A binder for this site on the alkaline shock family protein YloU, from Mesobacillus foraminis, faces a mixed, largely helical surface. Isoleucines and aromatic rings that favor burial lie beside charged and amide groups that are costly to bury without a partner. The binder here is a nanobody, numbered sequentially along its chain, as is the target. All structures and outcomes below are model predictions rather than experimental measurements.

Target sequence: MKEQGIQFGEKELFTAIRAIVIANSKDSEWFILSEGHAGEKIASIARSSFKGDGITVTFCSHEICIKLRIKARPGLTDLISKAKIFQEIIYQDIYHLTGVKTGRIDVTITGVDFR

Starting nanobody: QVQLVESGGGSVQAGGSLRLSCAASGTISSFNAVGWFRQAPGKEREGVAALIVPADRAYYADSVKGRFTVSLDNAKNTVYLQMNSLKPEDTALYYCAAGKEPTLFIFDPDDYDYWGQGTQVTVSA

Folding the sequences together gives this model.
């Protein structure tokens, strides 16, 4: 058991993770969340999966996997390096706010946000 | 090529305060993470407080949260650790560390590239 990760039900933990990601996206000078591609279907087999706002969280017996779909703000350089920092902040916030160590946080940069 | 030099350690009674300083010879704002670790005799080195520098985001070990504050003064190229309400359990050799790359675990010593030589903090009951 990685931490006391049994403190929350899966839906409650998804809600917390989603709130953390949304807050960091709103504060980010680099990235925003993409529109959700909520049609990704993962949950019909041995996994619990929750989707919303470009955030997917899959709960399985040995890890929690997070997929994020983000857009870069215009003119941004060093995208890979900055995406790694964004991943790092999300991971640390989840751990320090919930006590849960997640597994992989996969980030897909889907494009540039020209809004 | 960055050297880190800690200062500000010493002896205090429980309930007291100390401020540690870590002066860097290079540009500290170019690092991804800077932070403080400590090691008590016979124990493994543990993370205490750290900053993700580009995000100005601080993280703390549970044992020090609310009592310790990490900060960075870019103009002075110096990292500080303000330690309040000190307990005997805080007695340790305190190390400043800096890392260039994002980490999965901010308190994993293996992810830090540069280390100071440490400053001793001793808290009497």
């Amino acid at each position: 058991m990685k931490e006391q990760g049994i403190q929350f039900g899966e839906k409650e933990l998804f809600t917390a993770i989603r709130a953390i990601v949304i807050a960091n996206s709103k504060d980010s000078e680099w990235f925003i969340l993409s529109e959700g591609h909520a049609g990704e279907k993962i949950a019909s087999i041995a996994r619990s999966s929750f989707k919303g706002d470009g955030i997917t969280v899959t709960f399985c017996s040995h890890e929690i996997c997070i997929k994020l779909r983000i857009k870069a703000r215009p003119g941004l350089t060093d995208l890979i390096s900055k995406a790694k920092i964004f991943q790092e902040i999300i991971y640390q916030d989840i751990y320090h706010l919930t006590g849960v160590k997640t597994g992989r946080i996969d980030v897909t940069i889907t494009g540039v946000d020209f809004r | 090529q960055v050297q880190l030099v800690e200062s500000g350690g010493g002896s205090v009674q429980a309930g007291g305060s100390l401020r540690l300083s870590c002066a860097a010879s290079g540009t500290i704002s170019s690092f991804n993470a800077v932070g403080w670790f400590r090691q008590a005799p016979g124990k493994e080195r543990e993370g205490v407080a750290a900053l993700i520098v580009p995000a100005d985001r601080a993280y703390y070990a549970d044992s020090v949260k609310g009592r310790f504050t990490v900060s960075l003064d870019n103009a002075k190229n110096t990292v500080y650790l303000q330690m309040n309400s000190l307990k005997p359990e805080d007695t340790a050799l305190y190390y400043c560390a800096a890392g260039k790359e994002p980490t999965l675990f901010i308190f994993d010593p293996d992810d830090y590239d540069y280390w100071g030589q440490g400053t001793q903090v001793t808290v009497s009951a």

Mutations always belong to the binder, and each variant is compared with the parent sequence, the best design up to that point.

We begin with P54T in CDR2, where proline rests against target I85. The mutation is predicted to diminish binding, and the variant has no reliable pose. Threonine may fit poorly beside I85, but without a pose that remains a guess.

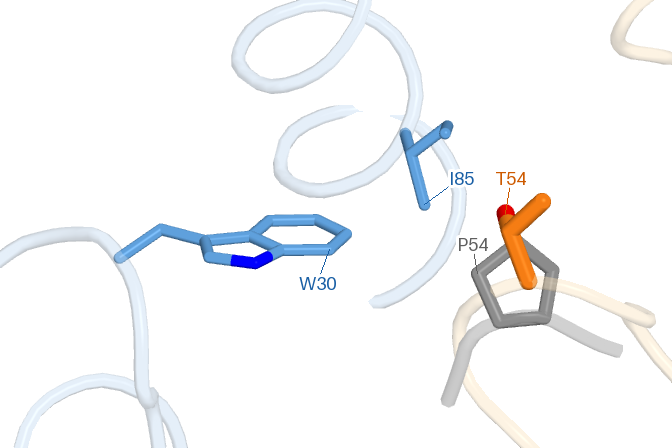
P54T near target W30 and I85, with the old side chain gray, the new one orange and target residues blue. Only one of the repeated predictions is pictured each time, with dashes for its possible hydrogen bonds; a bond that most other predictions lack is treated as absent in the text.

L104R and F105W come together in CDR3. Both original side chains lie against target Y91; the leucine also makes a backbone hydrogen bond to target Q92, and the phenylalanine touches target K101. The pair is predicted to boost binding greatly and enters the parent sequence. Arginine keeps the leucine's contacts, while tryptophan keeps the phenylalanine's and adds target Y95. The larger ring plausibly covers more of this aromatic patch, though neither mutation is tested alone.

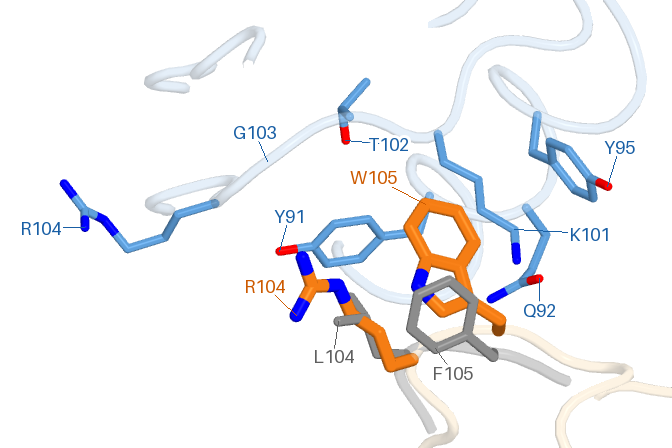
F105W and L104R near target Y91, Q92, Y95 and K101.

Next are I52L, P54L and I106P. Binder I52 contacts target E88 and I89, P54 contacts target I85, and I106 meets target Q92 through packing and a backbone hydrogen bond. Binding is predicted to diminish sharply, and no dependable pose emerges. Proline has no backbone NH and could disrupt the bond to Q92, but either leucine may share the blame.

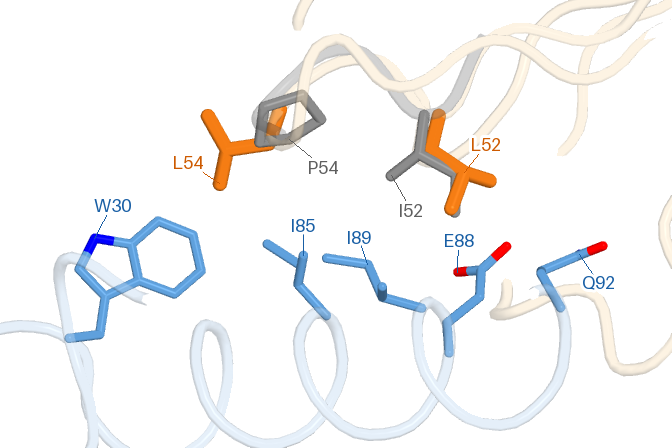
I52L and P54L near target I85, E88 and I89.

G99L replaces a CDR3 glycine with no steady target contact. It is predicted to boost binding and is carried forward. Leucine makes no steady contact either, but binder P102 gains packing on target I85, while binder A55 leaves target I89 and binder T103 loses a hydrogen bond to target E88. The benefit is probably indirect, perhaps through a change in the loop's shape or flexibility.

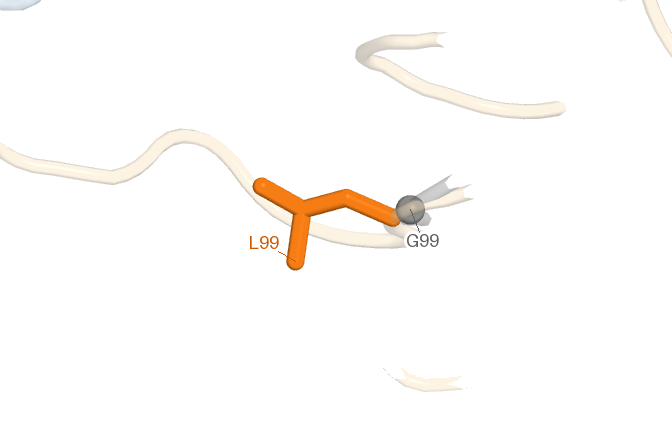
G99L, with no target residue close enough to be drawn.

Consider N32I, W105S and I106L. In the parent sequence, N32 of CDR1 hydrogen-bonds to target E88, W105 covers target Y91, Y95 and K101, and I106 holds target Q92. This combination is predicted to diminish binding severely. The pose is uncertain, but isoleucine cannot replace the amide's hydrogen bond and serine offers little of tryptophan's surface, so both are suspects.

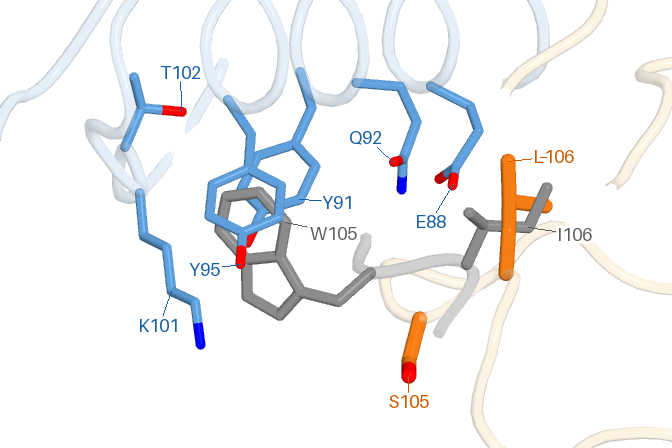
W105S and I106L near target E88, Y91, Q92, Y95 and K101.

V53I, P54E and A58T all fall in CDR2, where, of these residues, only P54 steadily touches the target, at I85. Together they are predicted to boost binding, and all join the parent sequence. Glutamate retains I85, reaches target W30 and forms a salt bridge with target K82; binder R57 also gains target I89. Positions 53 and 58 still make no steady contact. A side chain that both packs and pairs its charge is an attractive explanation, although its contribution is not isolated.

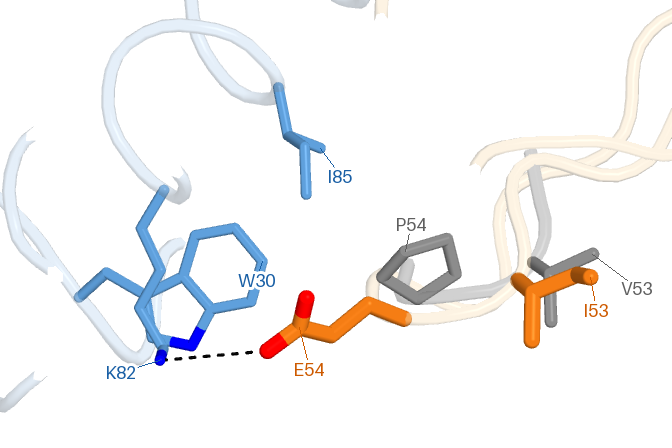
P54E and V53I near target W30, K82 and I85.

P102T alters a proline lying across target K84, I85 and E88. Predicted binding is essentially unchanged, so proline stays. Threonine touches the same residues, suggesting that another compact side chain can do this job.

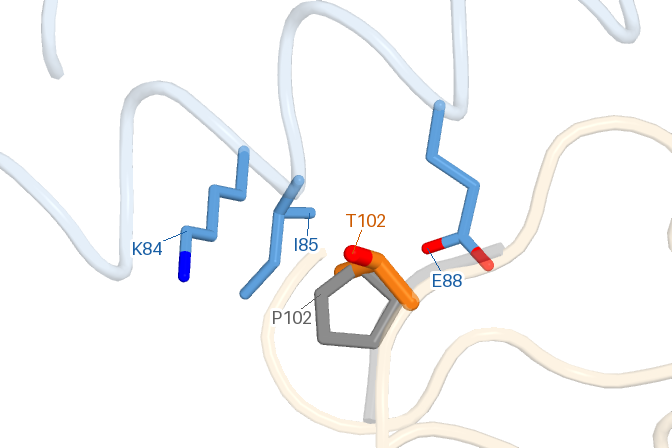
P102T near target K84, I85 and E88.

R57K exchanges one positive residue for another. The arginine hydrogen-bonds to target N24, leans on I89 and forms a salt bridge with D93. The swap is predicted to leave binding about the same, and arginine is retained. Lysine preserves the packing and salt bridge without the bond to N24, which therefore seems dispensable.

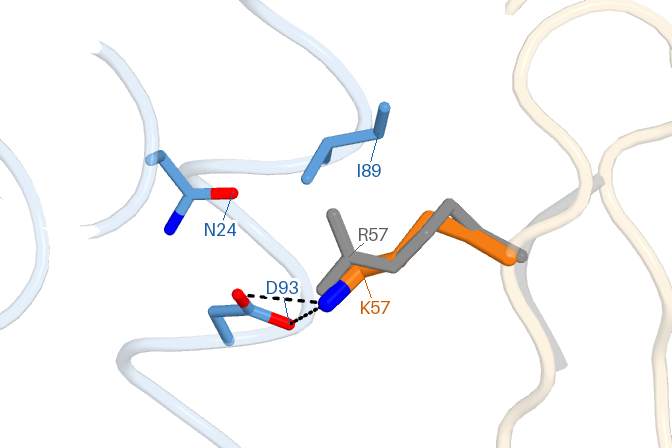
R57K near target N24, I89 and D93.

Now take P102V with R104H. The proline spans target K84, I85 and E88. Binder R104 by now hydrogen-bonds to target Y91 as well as packing on it, and keeps its backbone bond to Q92. The two mutations are predicted to diminish binding greatly, with no trustworthy pose. Since the similarly sized threonine is tolerated at 102, suspicion leans toward histidine, which is shorter and less flexible than arginine.

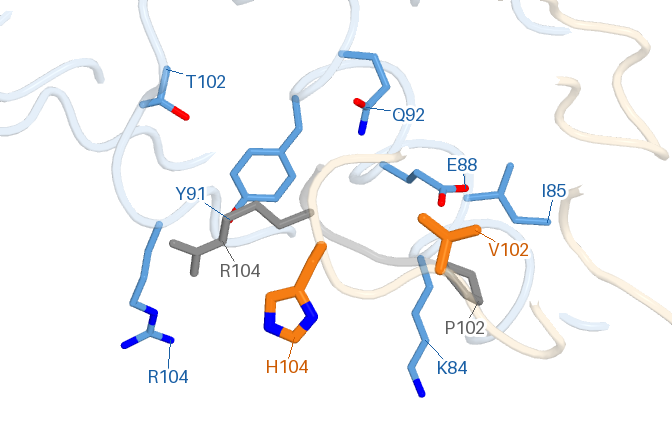
R104H and P102V, laid onto the parent's pose, near target K84, I85, E88, Y91 and Q92.

Y59I, L99I and P102K act on a tyrosine that packs on target Q92 and hydrogen-bonds to D93, a leucine that now grazes target E88, and the proline beside target K84, I85 and E88. The trio is predicted to diminish binding steeply and yields no convincing pose. Isoleucine cannot bond to D93, and the new lysine might be repelled by K84, but these causes cannot be separated.

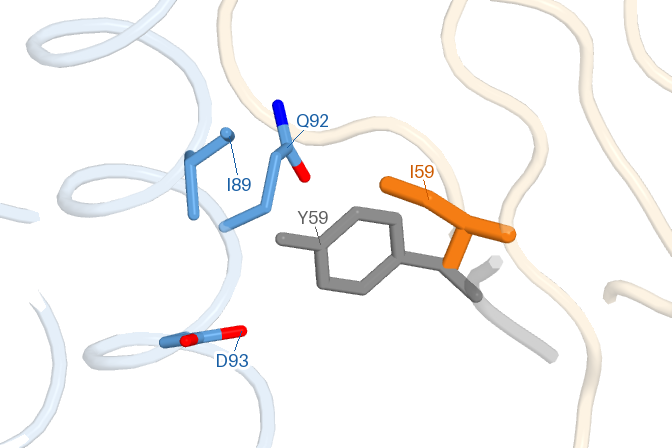
Y59I near target I89, Q92 and D93.

With I52V, R57I and I106L, the affected contacts are binder I52 on target E88, R57 on target N24, I89 and D93, and I106 on target Q92. The variant is predicted to diminish binding. Valine only brushes target I85 and E88, and isoleucine at 57 keeps just I89. Leucine holds Q92 and adds E88, while binder Y59 gains a hydrogen bond to the target's I89 backbone. These gains apparently fail to offset thinner packing at 52 and the lost salt bridge.

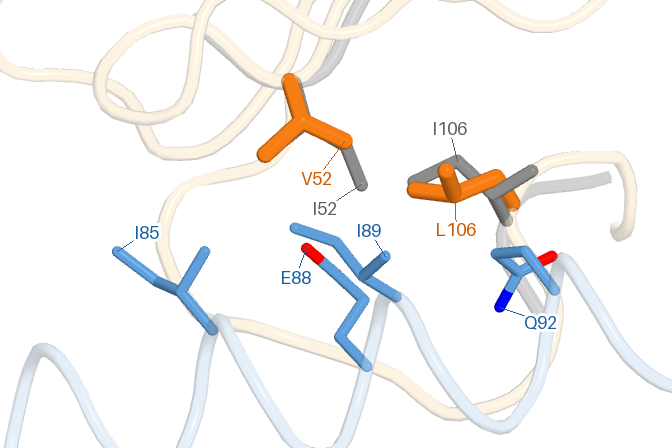
I106L and I52V near target I85, E88, I89 and Q92.

Y59W and W105P change the aromatic residues facing target Q92 and D93, and target Y91, Y95 and K101, respectively. They are predicted to diminish binding substantially. Tryptophan at 59 keeps the tyrosine's contacts and adds target I89 and H96. Proline at 105, however, scarcely reaches target Y91 and Q92, and binder P102 loses its packing. The damage probably centers on CDR3, which loses a large ring and may change shape.

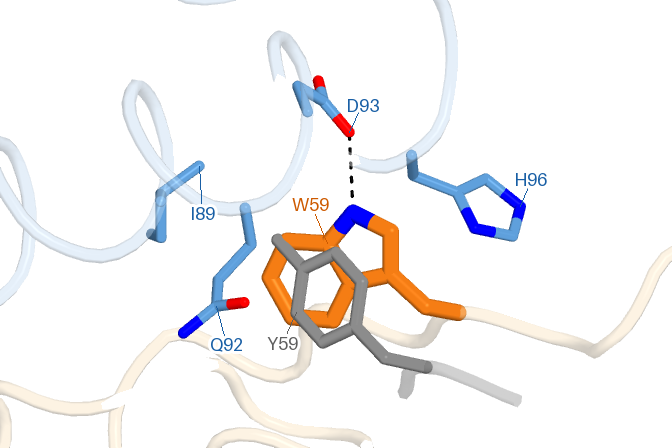
Y59W near target I89, Q92, D93 and H96.

Another CDR2 variant combines E54I, A55D and Y59S. E54 contacts target W30, I85 and K82; A55 skims target W30, I85 and I89; Y59 engages target Q92 and D93. It is predicted to diminish binding drastically, and no pose can be assigned with confidence. Likely costs include losing the K82 salt bridge, placing a charge beside hydrophobic residues and shortening the reach toward D93.

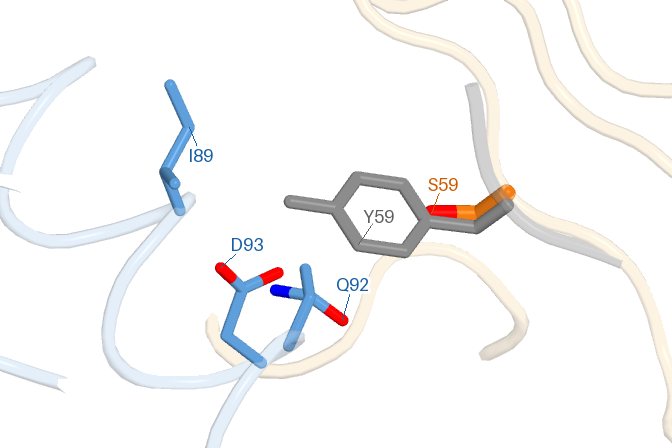
Y59S, laid onto the parent's pose, near target I89, Q92 and D93.

Y59L, L99Q and I106T again involve the tyrosine at target Q92 and D93, along with the leucine grazing target E88 and the isoleucine at target Q92. Binding is predicted to diminish greatly. Leucine at 59 keeps Q92 but loses D93, glutamine still only grazes E88, and binder R104 loses its backbone bond to Q92. Threonine holds Q92 and bonds to E88, as does binder T103; binder D62 bonds to target H96, and I52 regains target I89. The new contacts seem unable to repay the losses, which may include the loop support of L99.

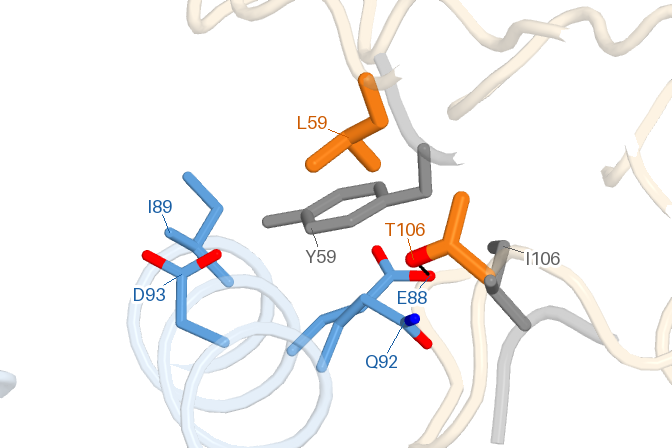
Y59L and I106T near target E88, Q92 and D93.

R104G removes the binder side chain that packs against and hydrogen-bonds to target Y91. On its own, it is predicted to diminish binding sharply. The backbone bond to target Q92 survives, but Y91 is released, binder P102 loses target K84 and I85, and binder R57 loses target I89. This side chain appears to help seat the wider interface, though glycine's flexibility may also contribute.

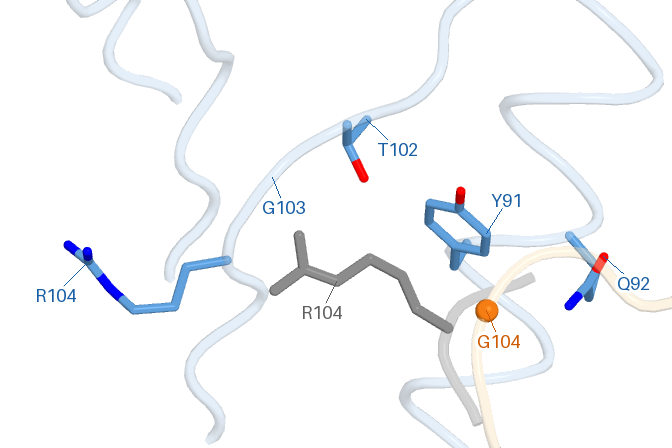
R104G near target Y91 and Q92.

T103D and R104N replace a threonine whose backbone bonds to target E88 and the arginine on target Y91 and Q92. This pair is predicted to diminish binding heavily. The backbone bond at 103 switches to Y91, and asparagine keeps only its backbone bond to Q92. Binder I52, A55 and Y60 pick up contacts, but E54 loses target W30 and K82, and P102 loses target K84. Repulsion between aspartate and E88, together with lost packing on Y91, could explain the shift.

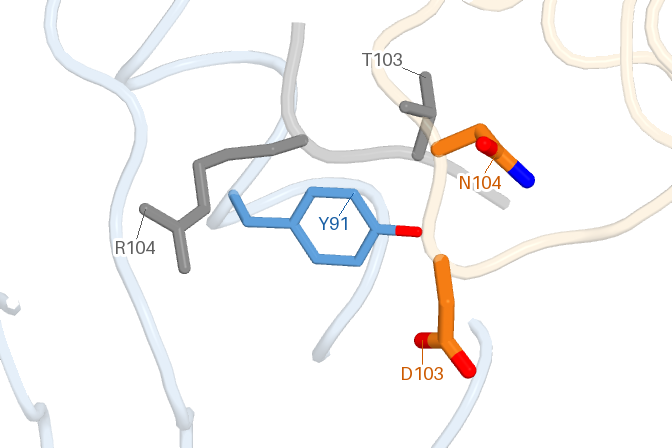
R104N and T103D near target Y91, with the parent binder laid onto the new pose.

The best design overall carries V53I, P54E, A58T, G99L, L104R and F105W. It is predicted to bind far better than the starting nanobody, with a confidently modelled interface.

Final nanobody: QVQLVESGGGSVQAGGSLRLSCAASGTISSFNAVGWFRQAPGKEREGVAALIIEADRTYYADSVKGRFTVSLDNAKNTVYLQMNSLKPEDTALYYCAALKEPTRWIFDPDDYDYWGQGTQVTVSA

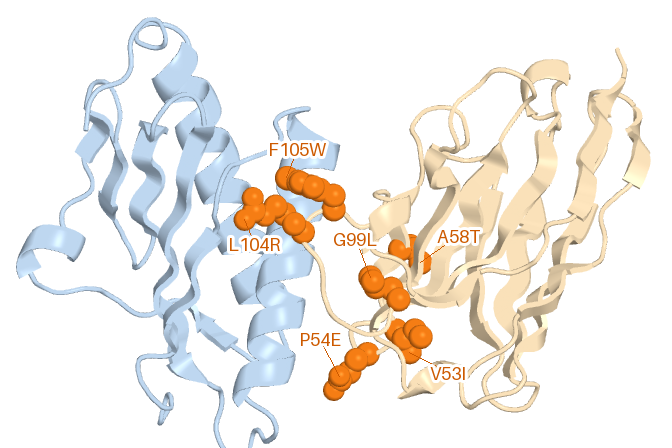
The whole final complex, with the target pale blue, the binder pale orange and side chains that differ from the start as orange spheres.

For this target, the predictions favor a long side chain at binder 104 and a large aromatic at 105, covering target Y91, Y95 and K101. Around them, backbone hydrogen bonds from binder 103, 104 and 106 engage target E88 and Q92, with binder N32 also bonding to E88. Proline or threonine suits binder 102, and leucine is preferred over glycine at 99.

In CDR2, the favored pattern is isoleucine at 52, glutamate at 54 facing target K82, arginine or lysine at 57 facing target D93, and an aromatic hydrogen-bond donor at 59. The predictions argue most directly against glycine at 104 and threonine at 54. With less certainty, because the mutations come in groups, they also discourage small residues at 105, aliphatic ones at 57 or 59, proline at 106 and aspartate at 55 or 103.